A minibinder against a Fusarium chromo domain protein

The target was a chromo domain-containing protein from the Fusarium incarnatum-equiseti species complex, possibly just one domain of the full protein.

Target sequence: MPTPSAAATAKALTDASEREITSHHVSQEFRAVIFTAEYTTSTGKKITEIPEKNLQEIDEPLVLAYWKQKGGRATTGLGKDGILKVLDEMKRYWVVQWVGYPADEDGVTCETKDVVARKCPEAIIKWRNSLSREQLYMVQDFSIGIGGMGGIPGWALELPTIDEDDLTEAEEENLGIF

The site combined a group of strands and their adjoining loops with a long stretch of loops and helices toward the target's C-terminus. The binder was a 63-residue minibinder with three helices.

Starting binder: MTYIEKLMKILNDPVLKDQFMEMAINFLDNFRAEKGVKSIPLEDYNELMKAAFFSFLEYLKSQ

Structure prediction before any mutation:
Amino acid sequence: MPTPSAAATAKALTDASEREITSHHVSQEFRAVIFTAEYTTSTGKKITEIPEKNLQEIDEPLVLAYWKQKGGRATTGLGKDGILKVLDEMKRYWVVQWVGYPADEDGVTCETKDVVARKCPEAIIKWRNSLSREQLYMVQDFSIGIGGMGGIPGWALELPTIDEDDLTEAEEENLGIF
Amino acid sequence: MTYIEKLMKILNDPVLKDQFMEMAINFLDNFRAEKGVKSIPLEDYNELMKAAFFSFLEYLKSQ
């Protein structure tokens, strides 16, 4: 039987009604986790091997649940080796999520642009292609990015909701003095 | 005005946004230099961005 291409496999998994990770192994050649996955199509159950990055792009909760069940990813001997995606842009920096990790303090770092351009230039292209016209206008090396929700940066969601200092309210009026 | 409302006002003004971005970049650059690291963990990135924001608000008060 001919081996399906990686793109064909990813498409089949994307379209599947059910997915399950049954096992994994580490590819030392690619420094990557390879999953054995079962998935259900209209023609029945199928089994395939798929790189962790590609499966995480399709079904992130499945990958993260697998590692939670295994007690973490540490037994692989791998760390932050592959970039999953860019979450935000900041002039000379990219905020990135690493393959095998969640989009939180365990799996997100701010990296210099040369690191991302070297490791995963396609993540930059995908980020730029994901921007709306308004965001694209704002992104050109001066974007703070939208790592949060509703146009609010993720780090800003931790800010206090109300400035409780009366002096600060007077200072807010000064924002527009000129 | 809430802090988030102040931030969005800054980000929607091209001049203020550029000034804030310059301050934020300096905070990130200084962190890397002081710690001798290339990669900034998310927790530190978030704290640095918040510190830059409050520092920028203090800068605006002095104008």

All structures and all changes in binding came from computation, not from measurement. Each step mutated the running best, initially the starting binder, and was compared with it.

Step 1 changed lysine 38 to serine in the binder's loop between the second and third helices, where the lysine only grazed target Cys110 and Thr112. Predicted binding was stronger, and this design became the running best. Serine brushed the same residues and target Glu111, contacts too slight to explain the gain.

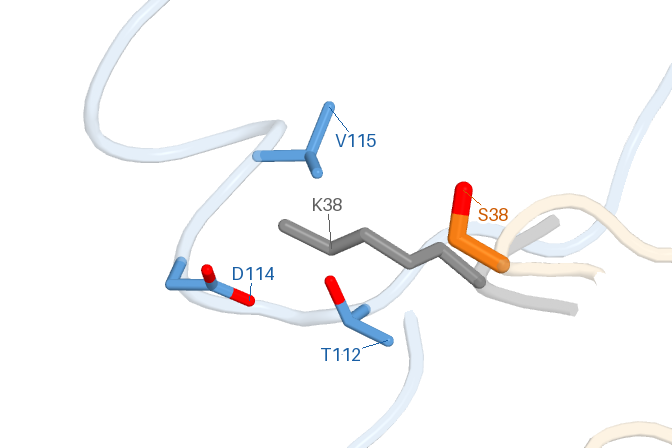
Lysine 38 to serine near target Thr112, Asp114 and Val115, with the old side chain gray, the new one orange and target residues blue. Dashes in these pictures mark polar contacts in a single prediction; some don't hold up in repeat predictions, and the text doesn't count them.

Step 2 changed lysine 61 to arginine in the third helix, where the lysine rested against target Glu171. Predicted affinity was about the same, so the mutation was not kept. Arginine made no lasting contact with the target, suggesting that the lysine's contact mattered little.

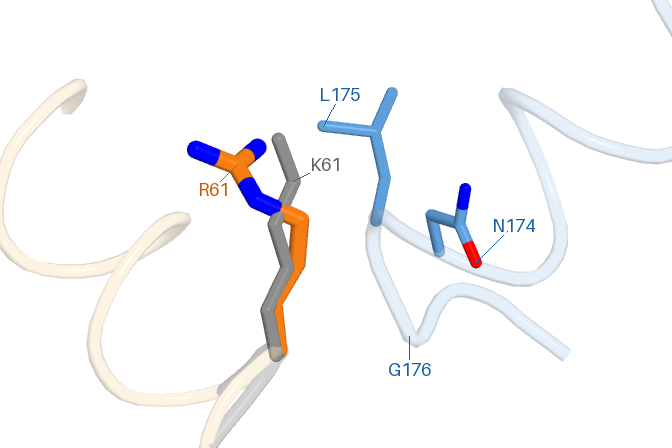
Lysine 61 to arginine near target Asn174, Leu175 and Gly176, with the old binder superimposed on the new pose.

Step 3 changed leucine 7 to isoleucine. This first-helix leucine lay against target Pro153 and Trp155. The variant was level by the score and was set aside. Isoleucine kept both contacts and, along with binder Ile4, reached target Ala156. This hydrophobic patch apparently accepted either isomer.

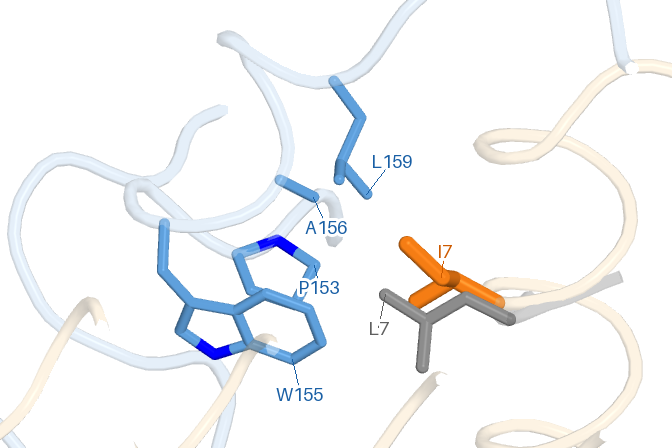
Leucine 7 to isoleucine beside target Pro153, Trp155, Ala156 and Leu159.

Step 4 changed arginine 32 to methionine in the second helix. The arginine both leaned on target Tyr93 and hydrogen-bonded to it. The variant was predicted to bind far worse. Methionine still met Tyr93 and reached target Thr112, but the hydrogen bond was gone, as was a salt bridge from binder Asp18 to target Lys91. Nonpolar contact probably could not replace those polar interactions.

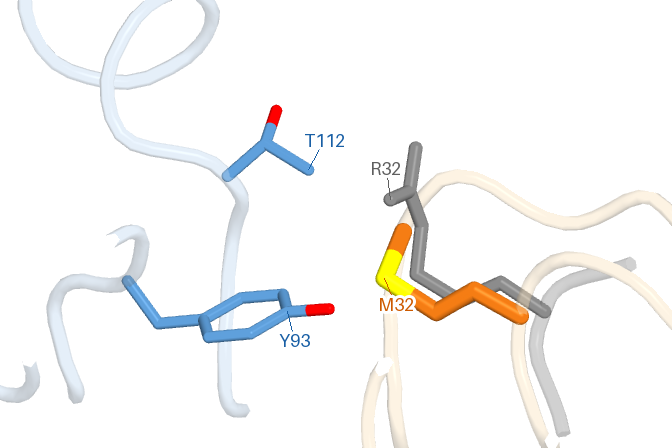
Arginine 32 to methionine beside target Tyr93 and Thr112.

Step 5 changed leucine 28 to valine, one helical turn away, where the leucine also touched target Tyr93. Predicted binding was much weaker, and the binder could not be placed reliably on the target. Valine is shorter and less suited to helices, so it may have left a gap beside the tyrosine or unsettled the helix.

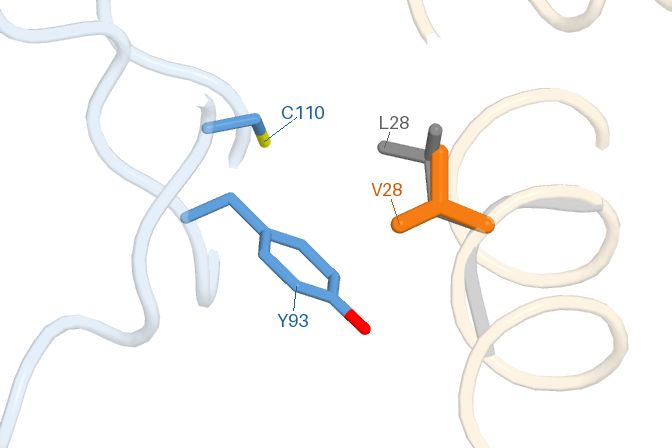
Leucine 28 to valine near target Tyr93 and Cys110, with the variant superimposed on the earlier pose.

Step 6 combined lysine 6 to asparagine with leucine 42 to tyrosine. Lys6, in the first helix, formed salt bridges with target Asp163 and Glu171 and touched target Leu167 and Leu175. Leu42, in the third, sat against target Asp104, Glu105, Val108 and Ile146, with a backbone hydrogen bond to Val108. The pair was far inferior by the score. Asparagine lost the lysine's contacts and only skimmed target Ile177. Tyrosine lost Asp104 but added a hydrogen bond to the Ile146 backbone. Either the missing charge or the added bulk could have been responsible.

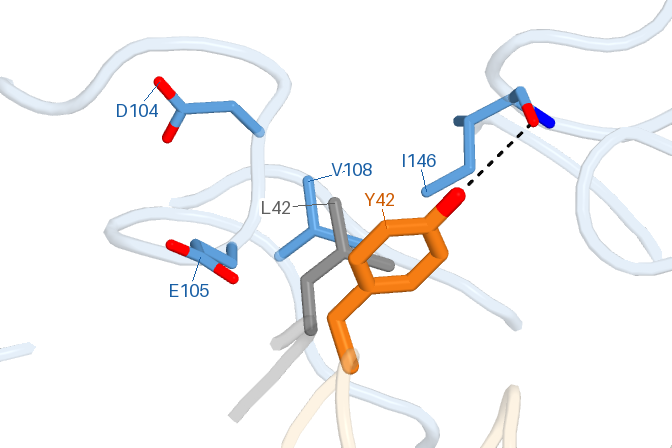
Leucine 42 to tyrosine among target Asp104, Glu105, Val108 and Ile146.

Step 7 changed isoleucine 40 to asparagine. This loop residue lay against target Cys110, and their backbones were hydrogen-bonded. Predicted affinity was far lower, with no dependable pose. Asparagine can make the same backbone bond, so the likelier loss was the hydrophobic side chain that helped seat the loop on the target's strand.

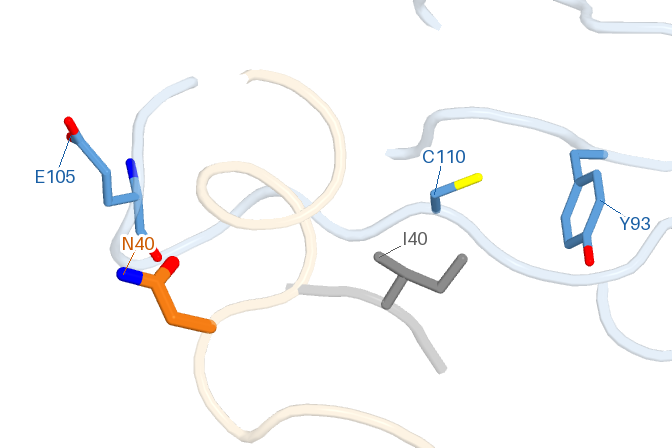
Isoleucine 40 to asparagine near target Tyr93, Glu105 and Cys110, with the variant superimposed on the earlier pose.

Step 8 paired lysine 6 to methionine with glutamate 22 to lysine. Lys6 bridged to target Asp163 and Glu171, and Glu22, in the second helix, bridged to target Lys91. The result was expected to be a weaker binder. Methionine retained the contacts with target Leu167 and Leu175 but no salt bridges, and the new lysine found no stable partner. Both mutations removed complementary charges, a plausible cause, though their shares could not be separated.

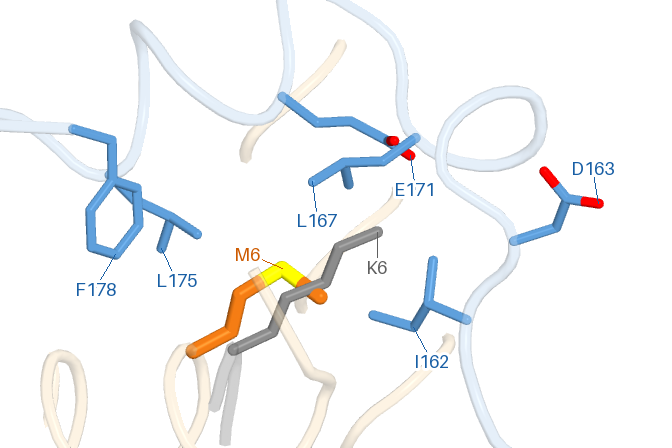
Lysine 6 to methionine among target Ile162, Asp163, Leu167, Glu171, Leu175 and Phe178.

Step 9 combined leucine 28 to isoleucine with leucine 42 to phenylalanine. The first leucine touched target Tyr93, and the second target Asp104, Glu105, Val108 and Ile146. This design was predicted to bind much worse, and its placement was uncertain. Isoleucine branches close to the backbone, like valine in step 5, while phenylalanine is bulky, like tyrosine in step 6. Either might have spoiled the fit.

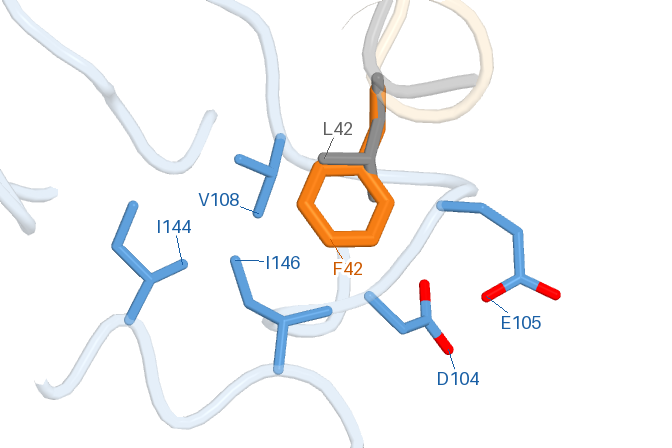
Leucine 42 to phenylalanine near target Asp104, Glu105, Val108, Ile144 and Ile146.

Step 10 changed leucine 28 to histidine, again at the contact with target Tyr93. Predicted binding was far weaker, and no trustworthy pose emerged. Histidine's polar ring may have been costly to bury against this largely nonpolar surface.

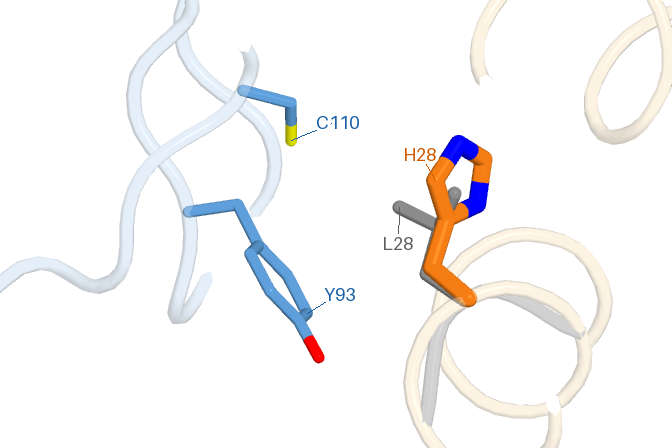
Leucine 28 to histidine near target Tyr93 and Cys110, with the variant superimposed on the earlier pose.

Step 11 joined threonine 2 to isoleucine with arginine 32 to methionine. Thr2, at the binder's N-terminus, scarcely met target Thr161, while Arg32 hydrogen-bonded to target Tyr93. The combination was inferior by the score. Methionine brought the same polar losses as in step 4, but Ile2 now settled against Thr161, and binder Leu28 reached target Met90. Because the drop was smaller than with methionine alone, the isoleucine may have offset part of it.

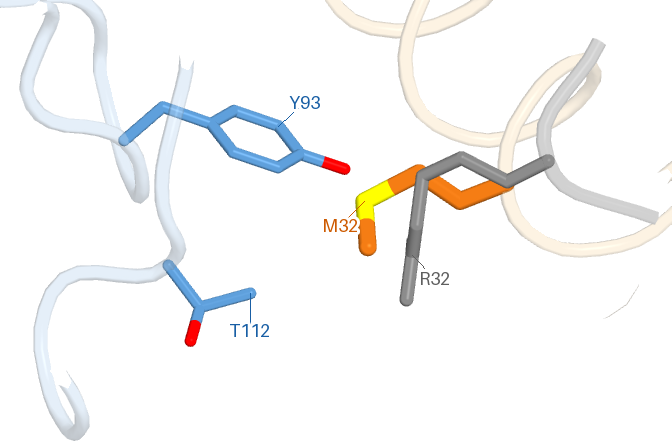
Arginine 32 to methionine, in the double mutant, beside target Tyr93 and Thr112.

Step 12 combined tyrosine 3 to asparagine with leucine 28 to phenylalanine. Tyr3, early in the first helix, lay on target Leu159 and Pro160, and Leu28 on target Tyr93. Predicted affinity was higher, and both mutations entered the running best. Asn3 kept the Leu159 contact, hydrogen-bonded to the Pro160 backbone, and paired its own backbone with that of target Thr161. Phe28 spanned target Met90, Tyr93 and Cys110. The smaller residue may have let the two backbones approach while the ring filled more of a hydrophobic patch, but neither was tested alone.

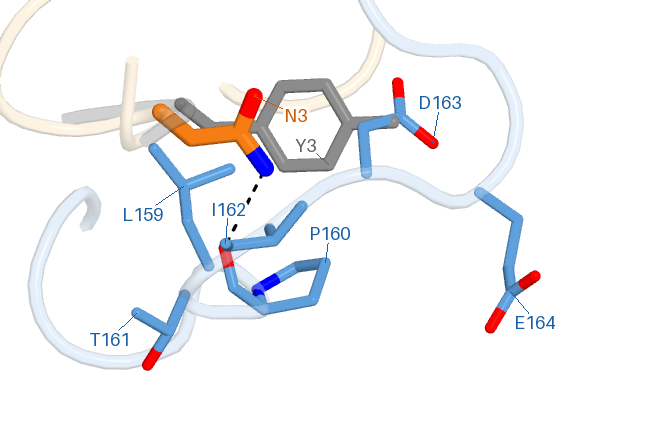
Tyrosine 3 to asparagine beside target Leu159 through Glu164.

Step 13 changed the new phenylalanine 28 to methionine, at its contact with target Met90, Tyr93 and Cys110. The variant was expected to be a weaker binder. Methionine reached the same residues, but binder Met21 and Glu22 no longer pressed against target Lys91, and binder Tyr45 left target Val95. A rigid, broad ring probably supported this region better than a flexible chain.

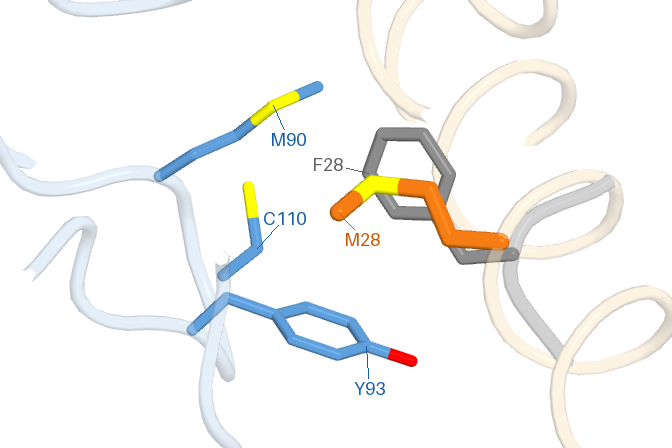
Phenylalanine 28 to methionine among target Met90, Tyr93 and Cys110, with the old binder superimposed on the new pose.

Step 14 changed isoleucine 25 to phenylalanine in the second helix, facing target Lys91, Arg92 and Tyr93. Predicted binding was essentially unchanged, and isoleucine stayed. The ring added target Met90 and binder Glu22 gained a salt bridge to Arg92, but neighboring contacts with Lys91 were lost. Extra hydrophobic bulk seemed to offer no net benefit here.

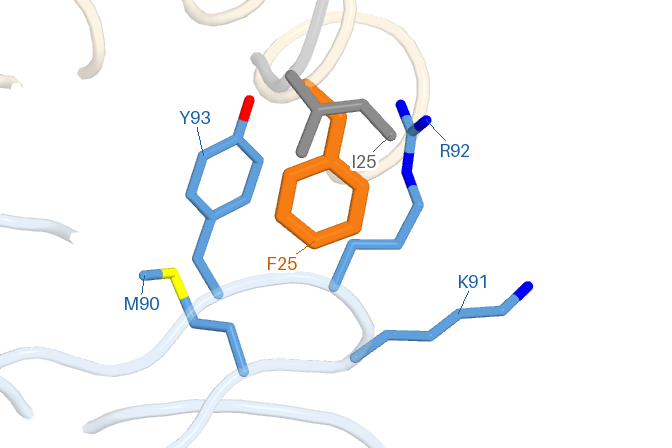
Isoleucine 25 to phenylalanine against target Met90, Lys91, Arg92 and Tyr93.

Step 15 changed asparagine 12 to leucine in the first helix, where the asparagine just brushed target Val139. The variant was predicted to bind about equally well and was not carried forward. Leucine only grazed target Met138, although binder Lys17 picked up Val139. The position was probably too peripheral for a hydrophobic group to help.

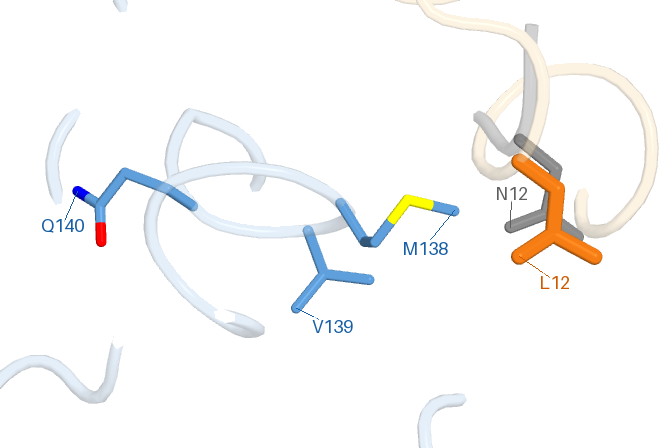
Asparagine 12 to leucine near target Met138, Val139 and Gln140.

Step 16 changed glutamate 47 to proline in the third helix, where the glutamate lay near the like charge of target Glu158. The variant was far inferior by the score and had no reliable pose. Proline lacks the backbone hydrogen that a helix needs, and distortion of this helix probably outweighed any relief from repulsion.

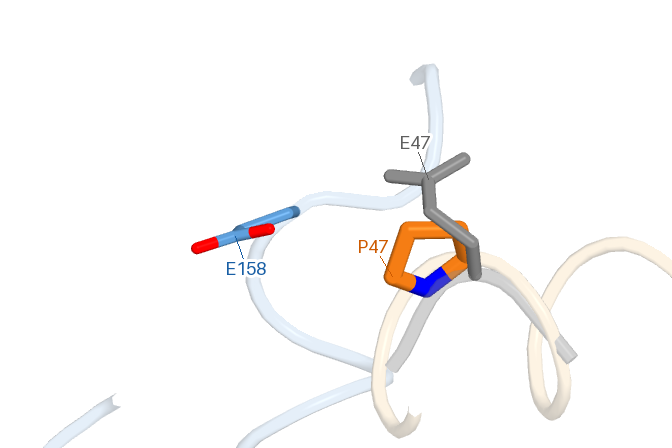
Glutamate 47 to proline near target Glu158.

Step 17 changed isoleucine 25 to glutamate, at the contact with target Lys91, Arg92 and Tyr93. The variant was expected to be a stronger binder and became the running best. Glutamate kept those contacts, added target Met90, hydrogen-bonded to the Lys91 and Arg92 backbone, and formed a salt bridge with Arg92. Binder Glu22 and Asn26 also engaged that arginine. A carboxylate likely suited this basic loop better than isoleucine or phenylalanine because it complemented both the charge and the backbone.

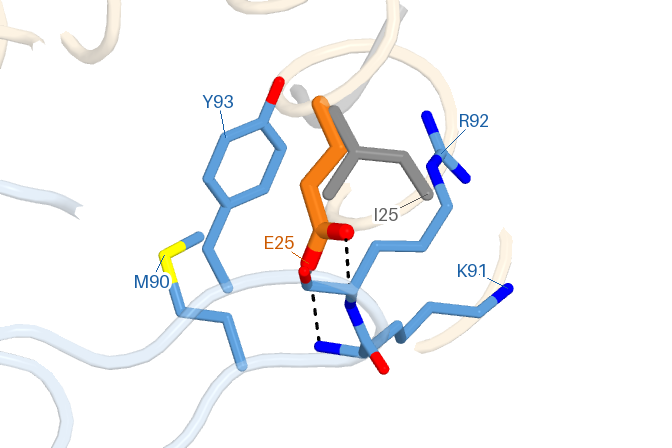
Isoleucine 25 to glutamate against target Met90, Lys91, Arg92 and Tyr93.

Step 18 paired glutamate 22 to glutamine with phenylalanine 28 to lysine. Glu22 formed salt bridges with target Lys91 and Arg92, and Phe28 covered target Met90, Tyr93 and Cys110. Predicted affinity was much lower, and the pose was uncertain. Glutamine removed a complementary charge, while lysine brought a charge to a hydrophobic patch. Either or both could have caused the loss.

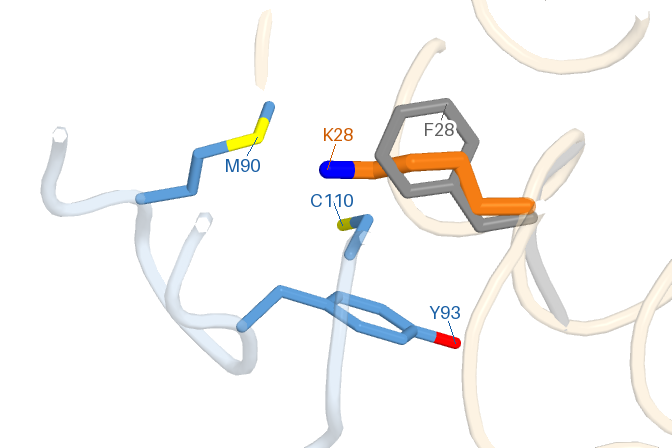
Phenylalanine 28 to lysine near target Met90, Tyr93 and Cys110, with the variant superimposed on the earlier pose.

The best design overall came from step 17. It carried tyrosine 3 to asparagine, isoleucine 25 to glutamate, leucine 28 to phenylalanine and lysine 38 to serine. It was predicted to bind far better than the starting binder, with a confidently modelled interface.

Final binder: MTNIEKLMKILNDPVLKDQFMEMAENFFDNFRAEKGVSSIPLEDYNELMKAAFFSFLEYLKSQ

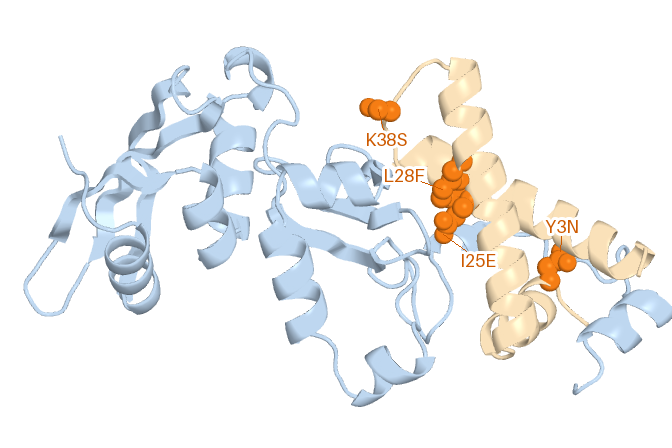
The final complex, with the target pale blue, the binder pale orange and side chains that differ from the start as orange spheres.

The predictions favored matching two neighboring kinds of target surface. The patch of Met90, Tyr93 and Cys110 suited a large hydrophobic side chain at binder position 28, preferably phenylalanine, together with a hydrogen-bonding arginine at 32 and a hydrophobic isoleucine at 40. Beside it, target Lys91 and Arg92 suited acidic partners, most clearly binder Glu25, supported by Asp18, Glu22 and Asp29.

Elsewhere, binder Leu7, Phe20, Met49 and Phe53 supplied hydrophobic cover for target Trp155, and Asn3 and Leu42 made backbone hydrogen bonds to target Thr161 and Val108, respectively. Serine was favored over lysine at binder position 38, for no clear reason. The predictions argued against valine or histidine at 28, methionine at 32, asparagine at 40 and proline at 47. Less certainly, since these came only in pairs, they also disfavored isoleucine or lysine at 28, aromatic residues at 42, and giving up the binder's charges at 6 and 22.